An arginine on a helix, with leucine and isoleucine nearby and acidic residues on its flank, marks the site we are looking at. It belongs to the small ribosomal subunit protein bS6 from Lactobacillus, and our binder is an antibody Fv. Every structure and outcome here is a model's prediction, untested by experiment.

Here is the target: MTTKYEVTYIIKPDIDDEAKKAVVDKYDKLIADNGATMVESKDWGKRRFAYEINKYREGTYHIMTFTAEDANAVDEFGRLSRIDNQVLRSMTVKLDK

And here is the starting binder: VH: EVQLVESGGGLVQPGGSLRLSCAASGLTFDVLGERWVRQAPGKGLEWVSLITDSGYTEYADSVKGRFIISRHNSKNILYLQMNSLRAEDTAVYFCARDLVGPQGIVWGQGTAVTVSA VL: DIQLTQSPSFLSASVGDRVTITCRASQGIDKYLAWYQQKPGRAPKLLIYAASRLKSGVPSRFSGSGSGTVFTLTISSLQPEDFATYYCQQLYSSRGTFGQGTKLEIK

Backbone model:
Amino acid sequence: MTTKYEVTYIIKPDIDDEAKKAVVDKYDKLIADNGATMVESKDWGKRRFAYEINKYREGTYHIMTFTAEDANAVDEFGRLSRIDNQVLRSMTVKLDK
Amino acid sequence: EVQLVESGGGLVQPGGSLRLSCAASGLTFDVLGERWVRQAPGKGLEWVSLITDSGYTEYADSVKGRFIISRHNSKNILYLQMNSLRAEDTAVYFCARDLVGPQGIVWGQGTAVTVSA
Amino acid sequence: DIQLTQSPSFLSASVGDRVTITCRASQGIDKYLAWYQQKPGRAPKLLIYAASRLKSGVPSRFSGSGSGTVFTLTISSLQPEDFATYYCQQLYSSRGTFGQGTKLEIK
């Protein structure tokens, strides 16, 4: 059974465009390598937070929408992004179909 | 198949230094994080240090200021420079890598470090 | 640091038995827990990640469950090669701490 997921993650605002592209490419590849089919991977731009996250008041939002037969890609993203100091926060939502 | 081989362990006096190396072969996957983990004789596993693909480093409190994790620019060799060694640093040191893809976390076989007078 | 406490620390069992090992975290760690098997003189071998995902090549008699603060590793029918020490590791933070280990011995 195919499930649609939306993963939003927030990148540190003080990295350059090349580094940001590398982060996005890394996680797009991670999703594909773990059995998912990317539907959309989009930059939502830099946004300010209501509170500080790790001493930052803003960050760049990126959103991946993908489909998968299991939770492998979501779980692998969650594990690896938590050691990545360039990612301030992430959240995952299962989308209704 | 990624294989990791540690080297550089040995016998050293307290206050001395050693540099451990971890060489990878068969590497075809991106590496997001690289770790050193140690195991004292008869004891459990203890995380020592992390370096990420972006160059961010982190250390266990017990080694901070004495140990330096680094890697070669080619991403094929991980190092741990161990300074001001103490008896409690005696352990087998393992390297481990967080790979993108189905291999997950890969470990080397370890290199023994003995710190004694 | 996030503290992981395994129970039991020592377990004696026979081939064919069902065994369960528990790992408790000092704070919520979502699903970000791994289980390892280690034999003397050998490196740890990854069995399970994300609390319940079996690593490719690991026998199906191994299973994991849990989320938040309490996690279990279960071996449904113990085999001779399963006698080893088992560790949990939290992968919720970059510091990646381990439980103290559970030694599983033949009865």
């Amino acid at each position: 059974m195919t499930t649609k997921y939306e993963v939003t993650y927030i990148i540190k605002p003080d990295i350059d465009d090349e580094a940001k592209k590398a982060v996005v490419d890394k996680y797009d590849k991670l999703i594909a390598d773990n059995g998912a089919t990317m539907v959309e991977s989009k930059d939502w731009g830099k946004r300010r937070f209501a509170y500080e996250i790790n001493k930052y008041r803003e960050g760049t939002y990126h959103i991946m929408t993908f489909t998968a037969e299991d939770a492998n890609a979501v779980d692998e993203f969650g594990r690896l992004s938590r050691i990545d100091n360039q990612v301030l926060r992430s959240m995952t939502v299962k989308l209704d179909k | 198949e990624v294989q990791l081989v540690e080297s550089g362990g040995g016998l050293v006096q307290p206050g001395g230094s050693l540099r451990l190396s971890c060489a990878a072969s068969g590497l075809t996957f991106d590496v997001l994080g690289e770790r050193w983990v140690r195991q004292a004789p008869g004891k459990g596993l203890e995380w020592v240090s992390l370096i990420t693909d972006s160059g961010y480093t982190e250390y266990a409190d017990s080694v901070k200021g004495r140990f330096i994790i680094s890697r070669h620019n080619s991403k094929n060799i991980l190092y741990l420079q161990m300074n001001s060694l103490r008896a409690e640093d005696t352990a087998v040191y393992f390297c481990a890598r967080d790979l993108v893809g189905p291999q997950g976390i890969v470990w080397g076989q370890g290199t023994a470090v003995t710190v004694s007078a | 640091d996030i503290q992981l406490t395994q129970s039991p620390s020592f377990l004696s069992a026979s081939v064919g038995d069902r065994v369960t090992i528990t790992c408790r975290a000092s704070q919520g760690i979502d699903k970000y827990l791994a289980w390892y098997q280690q034999k003397p003189g050998r490196a740890p071998k990854l069995l399970i990640y994300a609390a319940s995902r079996l690593k490719s090549g690991v026998p199906s008699r191994f299973s994991g469950s849990g989320s938040g603060t309490v996690f279990t590793l279960t071996i449904s029918s113990l085999q001779p090669e399963d006698f080893a020490t088992y560790y949990c590791q939290q992968l919720y933070s970059s510091r990646g701490t381990f439980g103290q280990g559970t030694k599983l011995e033949i009865k």

Numbering runs sequentially along each chain, rather than by an antibody scheme. Binder residues carry VH or VL, and the rest are the target's. Each mutant is built on the best design so far, the incumbent, and compared with it.

We begin with VH p.Val100Ile, in CDR-H3, where the valine rests against Leu30 and Asp33. The mutant ranks far higher and becomes the incumbent. Isoleucine keeps Leu30 and trades Asp33 for Lys26, while VH Leu32 picks up Ile83. The extra carbon probably fits the greasy surface formed by the leucine and the lysine's stem.

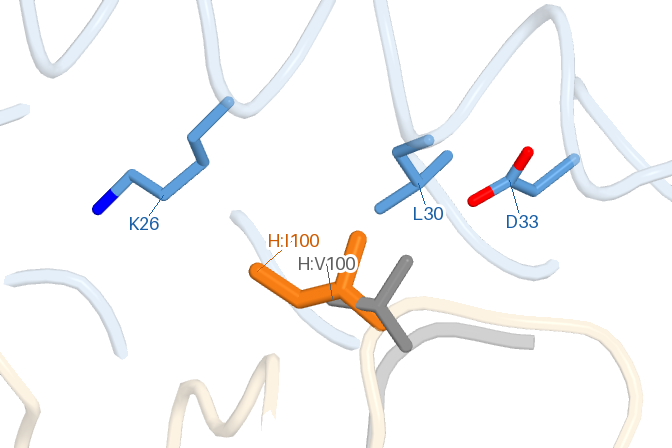
VH p.Val100Ile near Lys26, Leu30 and Asp33, with the old side chain gray, the new orange and target residues blue. Dashes in these pictures mark polar contacts in a single prediction; the discussion ignores those that don't recur across predictions.

Next door, VH p.Leu99Gln replaces a leucine that only grazes Leu80. This is computed to be unfavorable, and we drop it. Glutamine finds no lasting contact, so the leucine may contribute through that slight hydrophobic touch or by supporting the loop.

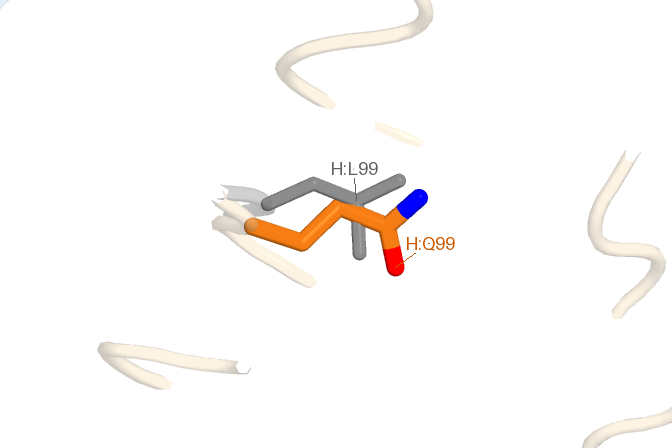
VH p.Leu99Gln, with no target residue near enough to draw.

Now consider VL p.Tyr49Ile + p.Leu91Glu. The framework tyrosine hydrogen-bonds to Asn72, and the CDR-L3 leucine lies against Arg79. The pair ranks higher, and both changes stay. Both new side chains touch Arg79, and the glutamate forms a salt bridge with it, although VH Ile105 loses that arginine and VL Tyr92 loses a hydrogen bond to Arg82. Charge pairing is a plausible reason, but we cannot divide the credit.

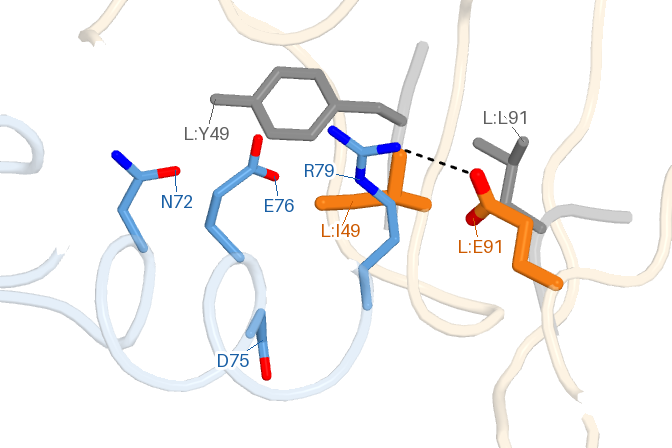
VL p.Tyr49Ile + p.Leu91Glu with Asn72, Asp75, Glu76 and Arg79.

In VH p.Thr52Val + VL p.Tyr32Ala, we change a CDR-H2 threonine that brushes Ile83 and Asn85, and a CDR-L1 tyrosine that covers Gly78 and Arg82. The result ranks far lower and is discarded. The binder shifts, valine meets Tyr51, alanine holds nothing steadily, and VL contacts with Asn72, Asp75 and Arg82 disappear. I suspect the missing ring, though the valine may share the blame.

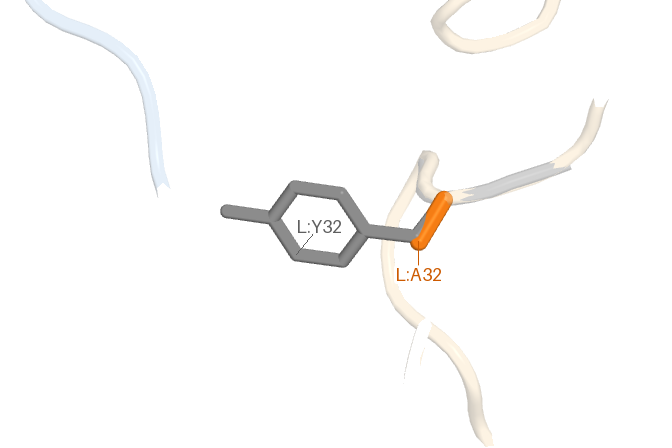
VL p.Tyr32Ala, with the old binder overlaid on the new pose and no target residue within drawing range.

Take VH p.Tyr56Asn + VL p.Glu91Asp. The CDR-H2 tyrosine leans on Asn85, and the glutamate pairs with Arg79. The ranking is essentially unchanged, so the incumbent stays. Both replacements still touch their partners, but the shorter aspartate loses the salt bridge. That bridge may be dispensable, unless the asparagine offsets its loss.

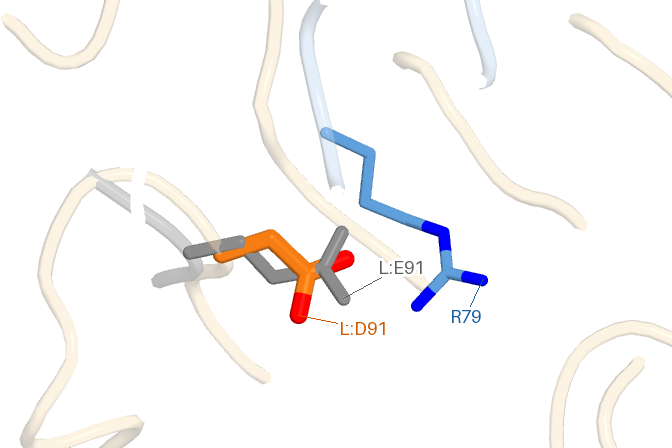
VL p.Glu91Asp beside Arg79.

VH p.Tyr56His alters the same tyrosine against Asn85, this time alone. It is computed to be about neutral and is not kept. Histidine preserves the contact, suggesting that a smaller ring serves as well.

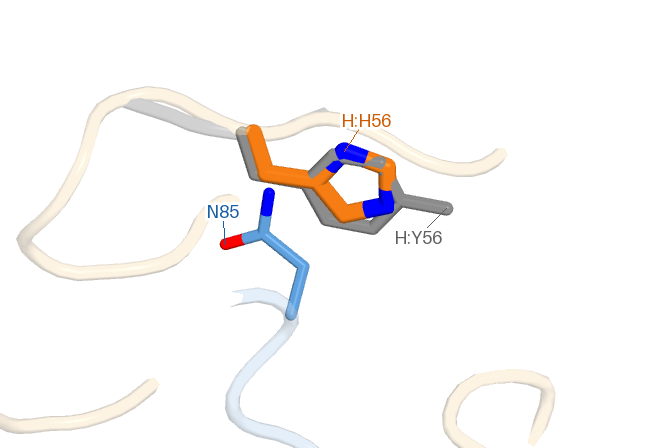
VH p.Tyr56His beside Asn85.

With VH p.Tyr56Ser, that tyrosine gives way to a small hydroxyl side chain. This one ranks lower, and tyrosine remains. Serine still reaches Asn85, so the contacts alone don't explain it. Perhaps the position wants a flat group, which tyrosine, histidine and asparagine all offer.

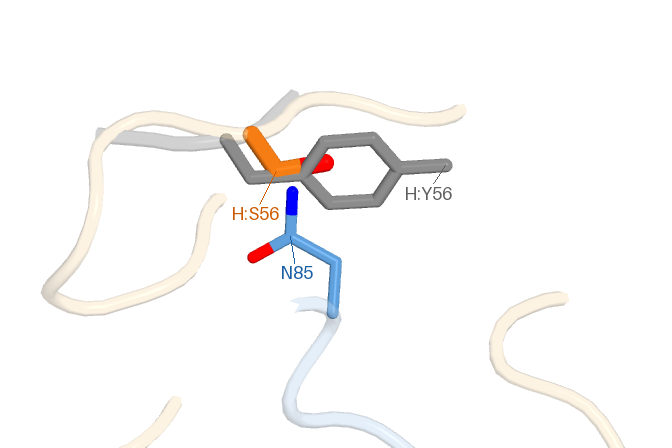
VH p.Tyr56Ser next to Asn85.

Back in CDR-H3, VH p.Pro102Lys replaces a proline in faint contact with Asp33. The mutant ranks level with the incumbent, which we retain. Lysine merely skims Asp33 and Asn34, and a new salt bridge between VH Asp30 and Lys29 brings no net gain. This loop position seems peripheral.

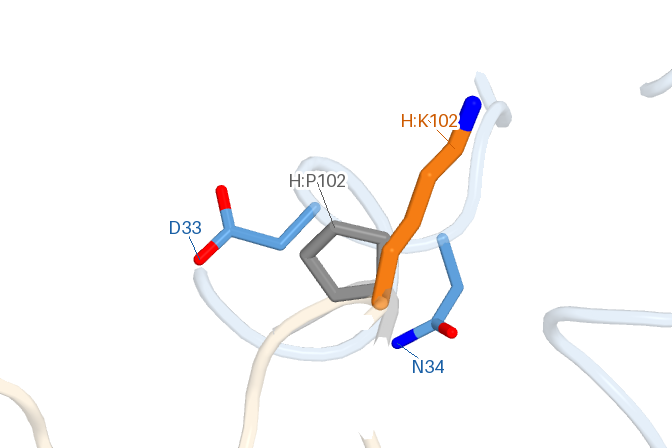
VH p.Pro102Lys with Asp33 and Asn34.

In the same loop, VH p.Gly101Asp + p.Ile105Trp enlarges a glycine just touching Asp33 and Asn34 and an isoleucine at the edge of Arg79. It is computed to be strongly unfavorable, and neither change survives. The model cannot place the binder reliably, leaving no contacts to interpret. Aspartate could repel Asp33 or strain the loop, or tryptophan could be too bulky.

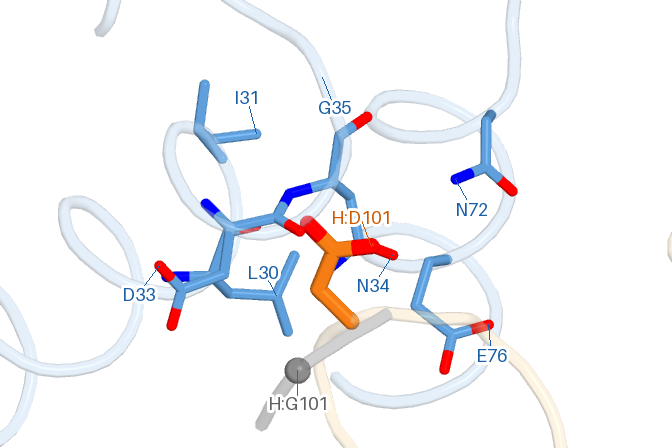
VH p.Gly101Asp overlaid on the incumbent's pose, among Leu30, Ile31, Asp33, Asn34, Gly35, Asn72 and Glu76.

We turn to VH p.Ile100Leu + VL p.Tyr92Glu. The isoleucine touches Lys26, Lys29 and Leu30, while the CDR-L3 tyrosine lies along Arg82 and makes a backbone hydrogen bond to it. Ranking higher, this mutant takes over. Leucine keeps Lys26 and Leu30, glutamate forms a salt bridge with Arg82, and VH Phe29 gains Asp33 as other VH contacts rearrange. The new charge pair may help, but neither change is tested alone.

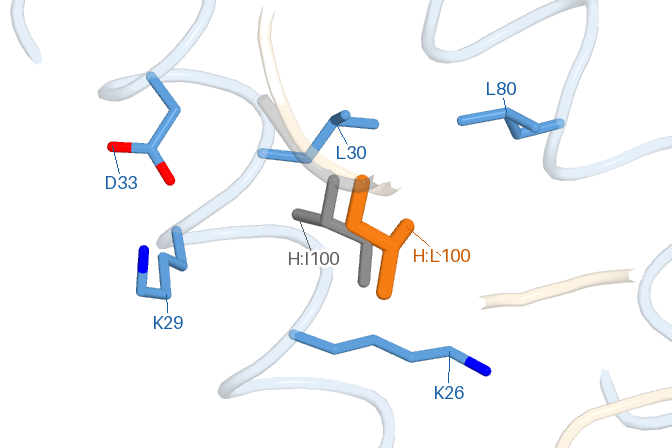
VH p.Ile100Leu with Lys26, Lys29, Leu30, Asp33 and Leu80.

VH p.Leu100Ile + VL p.Ile49Tyr restores two earlier residues, replacing the leucine on Lys26 and Leu30 and the isoleucine on Arg79. The combination ranks lower and is set aside. VH Ile100 touches the same partners, VL Tyr49 contacts Asn72, Asp75 and Arg79, and VH Phe29 leaves Asp33. The tyrosine's added contacts evidently guarantee nothing, and either change could be responsible.

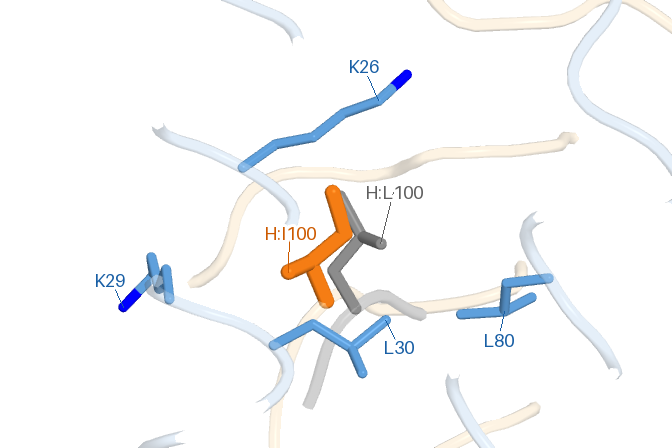
VH p.Leu100Ile with Lys26, Lys29, Leu30 and Leu80.

In CDR-L2, VL p.Arg53Met replaces an arginine that sits against Ala71 and Asn72 and forms a salt bridge with Asp75. It ranks far lower, so arginine stays. No trustworthy pose emerges. Methionine is long but uncharged, which suggests that this acidic flank needs a positive partner.

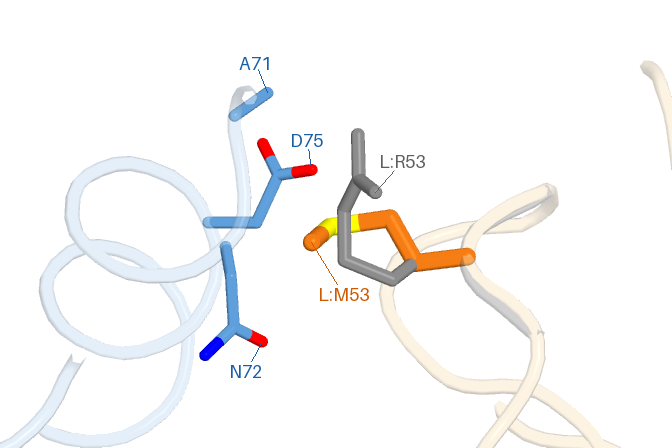
VL p.Arg53Met superposed on the incumbent's pose, with Ala71, Asn72 and Asp75.

VL p.Ile49Tyr + p.Glu91His changes two neighbors of Arg79, one nonpolar and one salt-bridged to it. This is computed to be very unfavorable and is rejected. Tyrosine hydrogen-bonds to Asn72 and Glu76, histidine touches Arg79 without the bridge, and VL Tyr32 loses that arginine. Aspartate also lacked the bridge and was tolerated, so negative charge or fit may matter more than the bridge itself. The tyrosine may contribute too.

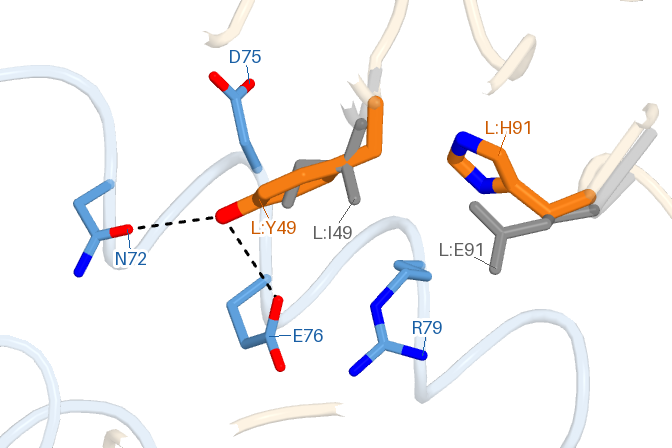
VL p.Ile49Tyr + p.Glu91His with Asn72, Asp75, Glu76 and Arg79.

VH p.Asp98Pro removes a CDR-H3 aspartate that forms a salt bridge with Arg79 and contacts Leu80 and Ile83. The mutant ranks much lower and goes no further. Its placement on the target is uncertain. Proline both deletes the charge and constrains the backbone, and either could explain the loss.

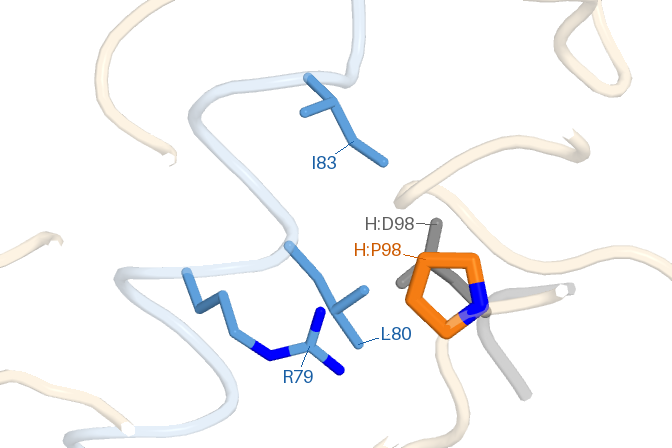
VH p.Asp98Pro overlaid on the incumbent's pose, with Arg79, Leu80 and Ile83.

VL p.Ile49Thr replaces the framework isoleucine resting on Arg79. It is computed to be favorable and becomes the incumbent. Threonine only lightly touches Glu76 and Arg79, so added contact is not the explanation. A small polar group may simply sit more comfortably among these charges.

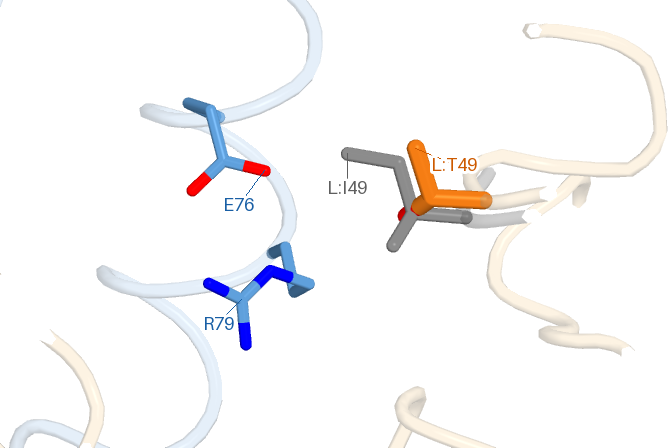
VL p.Ile49Thr with Glu76 and Arg79.

That mutant is our best overall, ranking far above the start with a confidently predicted interface. It carries VH p.Val100Leu + VL p.Tyr49Thr + VL p.Leu91Glu + VL p.Tyr92Glu.

Here is its sequence: VH: EVQLVESGGGLVQPGGSLRLSCAASGLTFDVLGERWVRQAPGKGLEWVSLITDSGYTEYADSVKGRFIISRHNSKNILYLQMNSLRAEDTAVYFCARDLLGPQGIVWGQGTAVTVSA VL: DIQLTQSPSFLSASVGDRVTITCRASQGIDKYLAWYQQKPGRAPKLLITAASRLKSGVPSRFSGSGSGTVFTLTISSLQPEDFATYYCQQEESSRGTFGQGTKLEIK

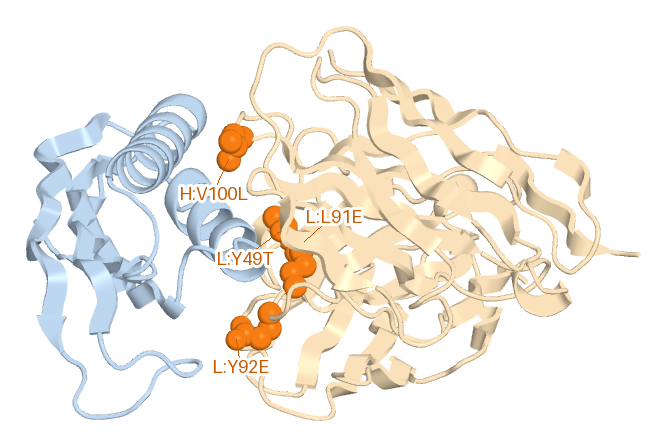
The final complex, with the target pale blue, the binder pale orange and side chains that differ from the start as orange spheres.

So what does this target want? The predictions favor acidic side chains around its arginines: VH Asp98 and VL Glu91 at Arg79, and VL Glu92 at Arg82, though both glutamates arrived alongside other changes. They favor a positive VL Arg53 facing Asp75, and a hydrophobe larger than valine at VH 100, against Lys26 and Leu30. The best design also keeps VL Tyr32 over Gly78 and Arg82, VH Leu32 against Leu80 and Ile83, a flat side chain at VH 56 by Asn85, and a small polar one at VL 49.

They disfavor methionine at VL 53, proline at VH 98, glutamine at VH 99 and serine at VH 56. With less certainty, because these changes came in pairs, they also caution against stripping the ring from VL 32, putting histidine at VL 91, returning tyrosine to VL 49, and enlarging VH 101 and VH 105.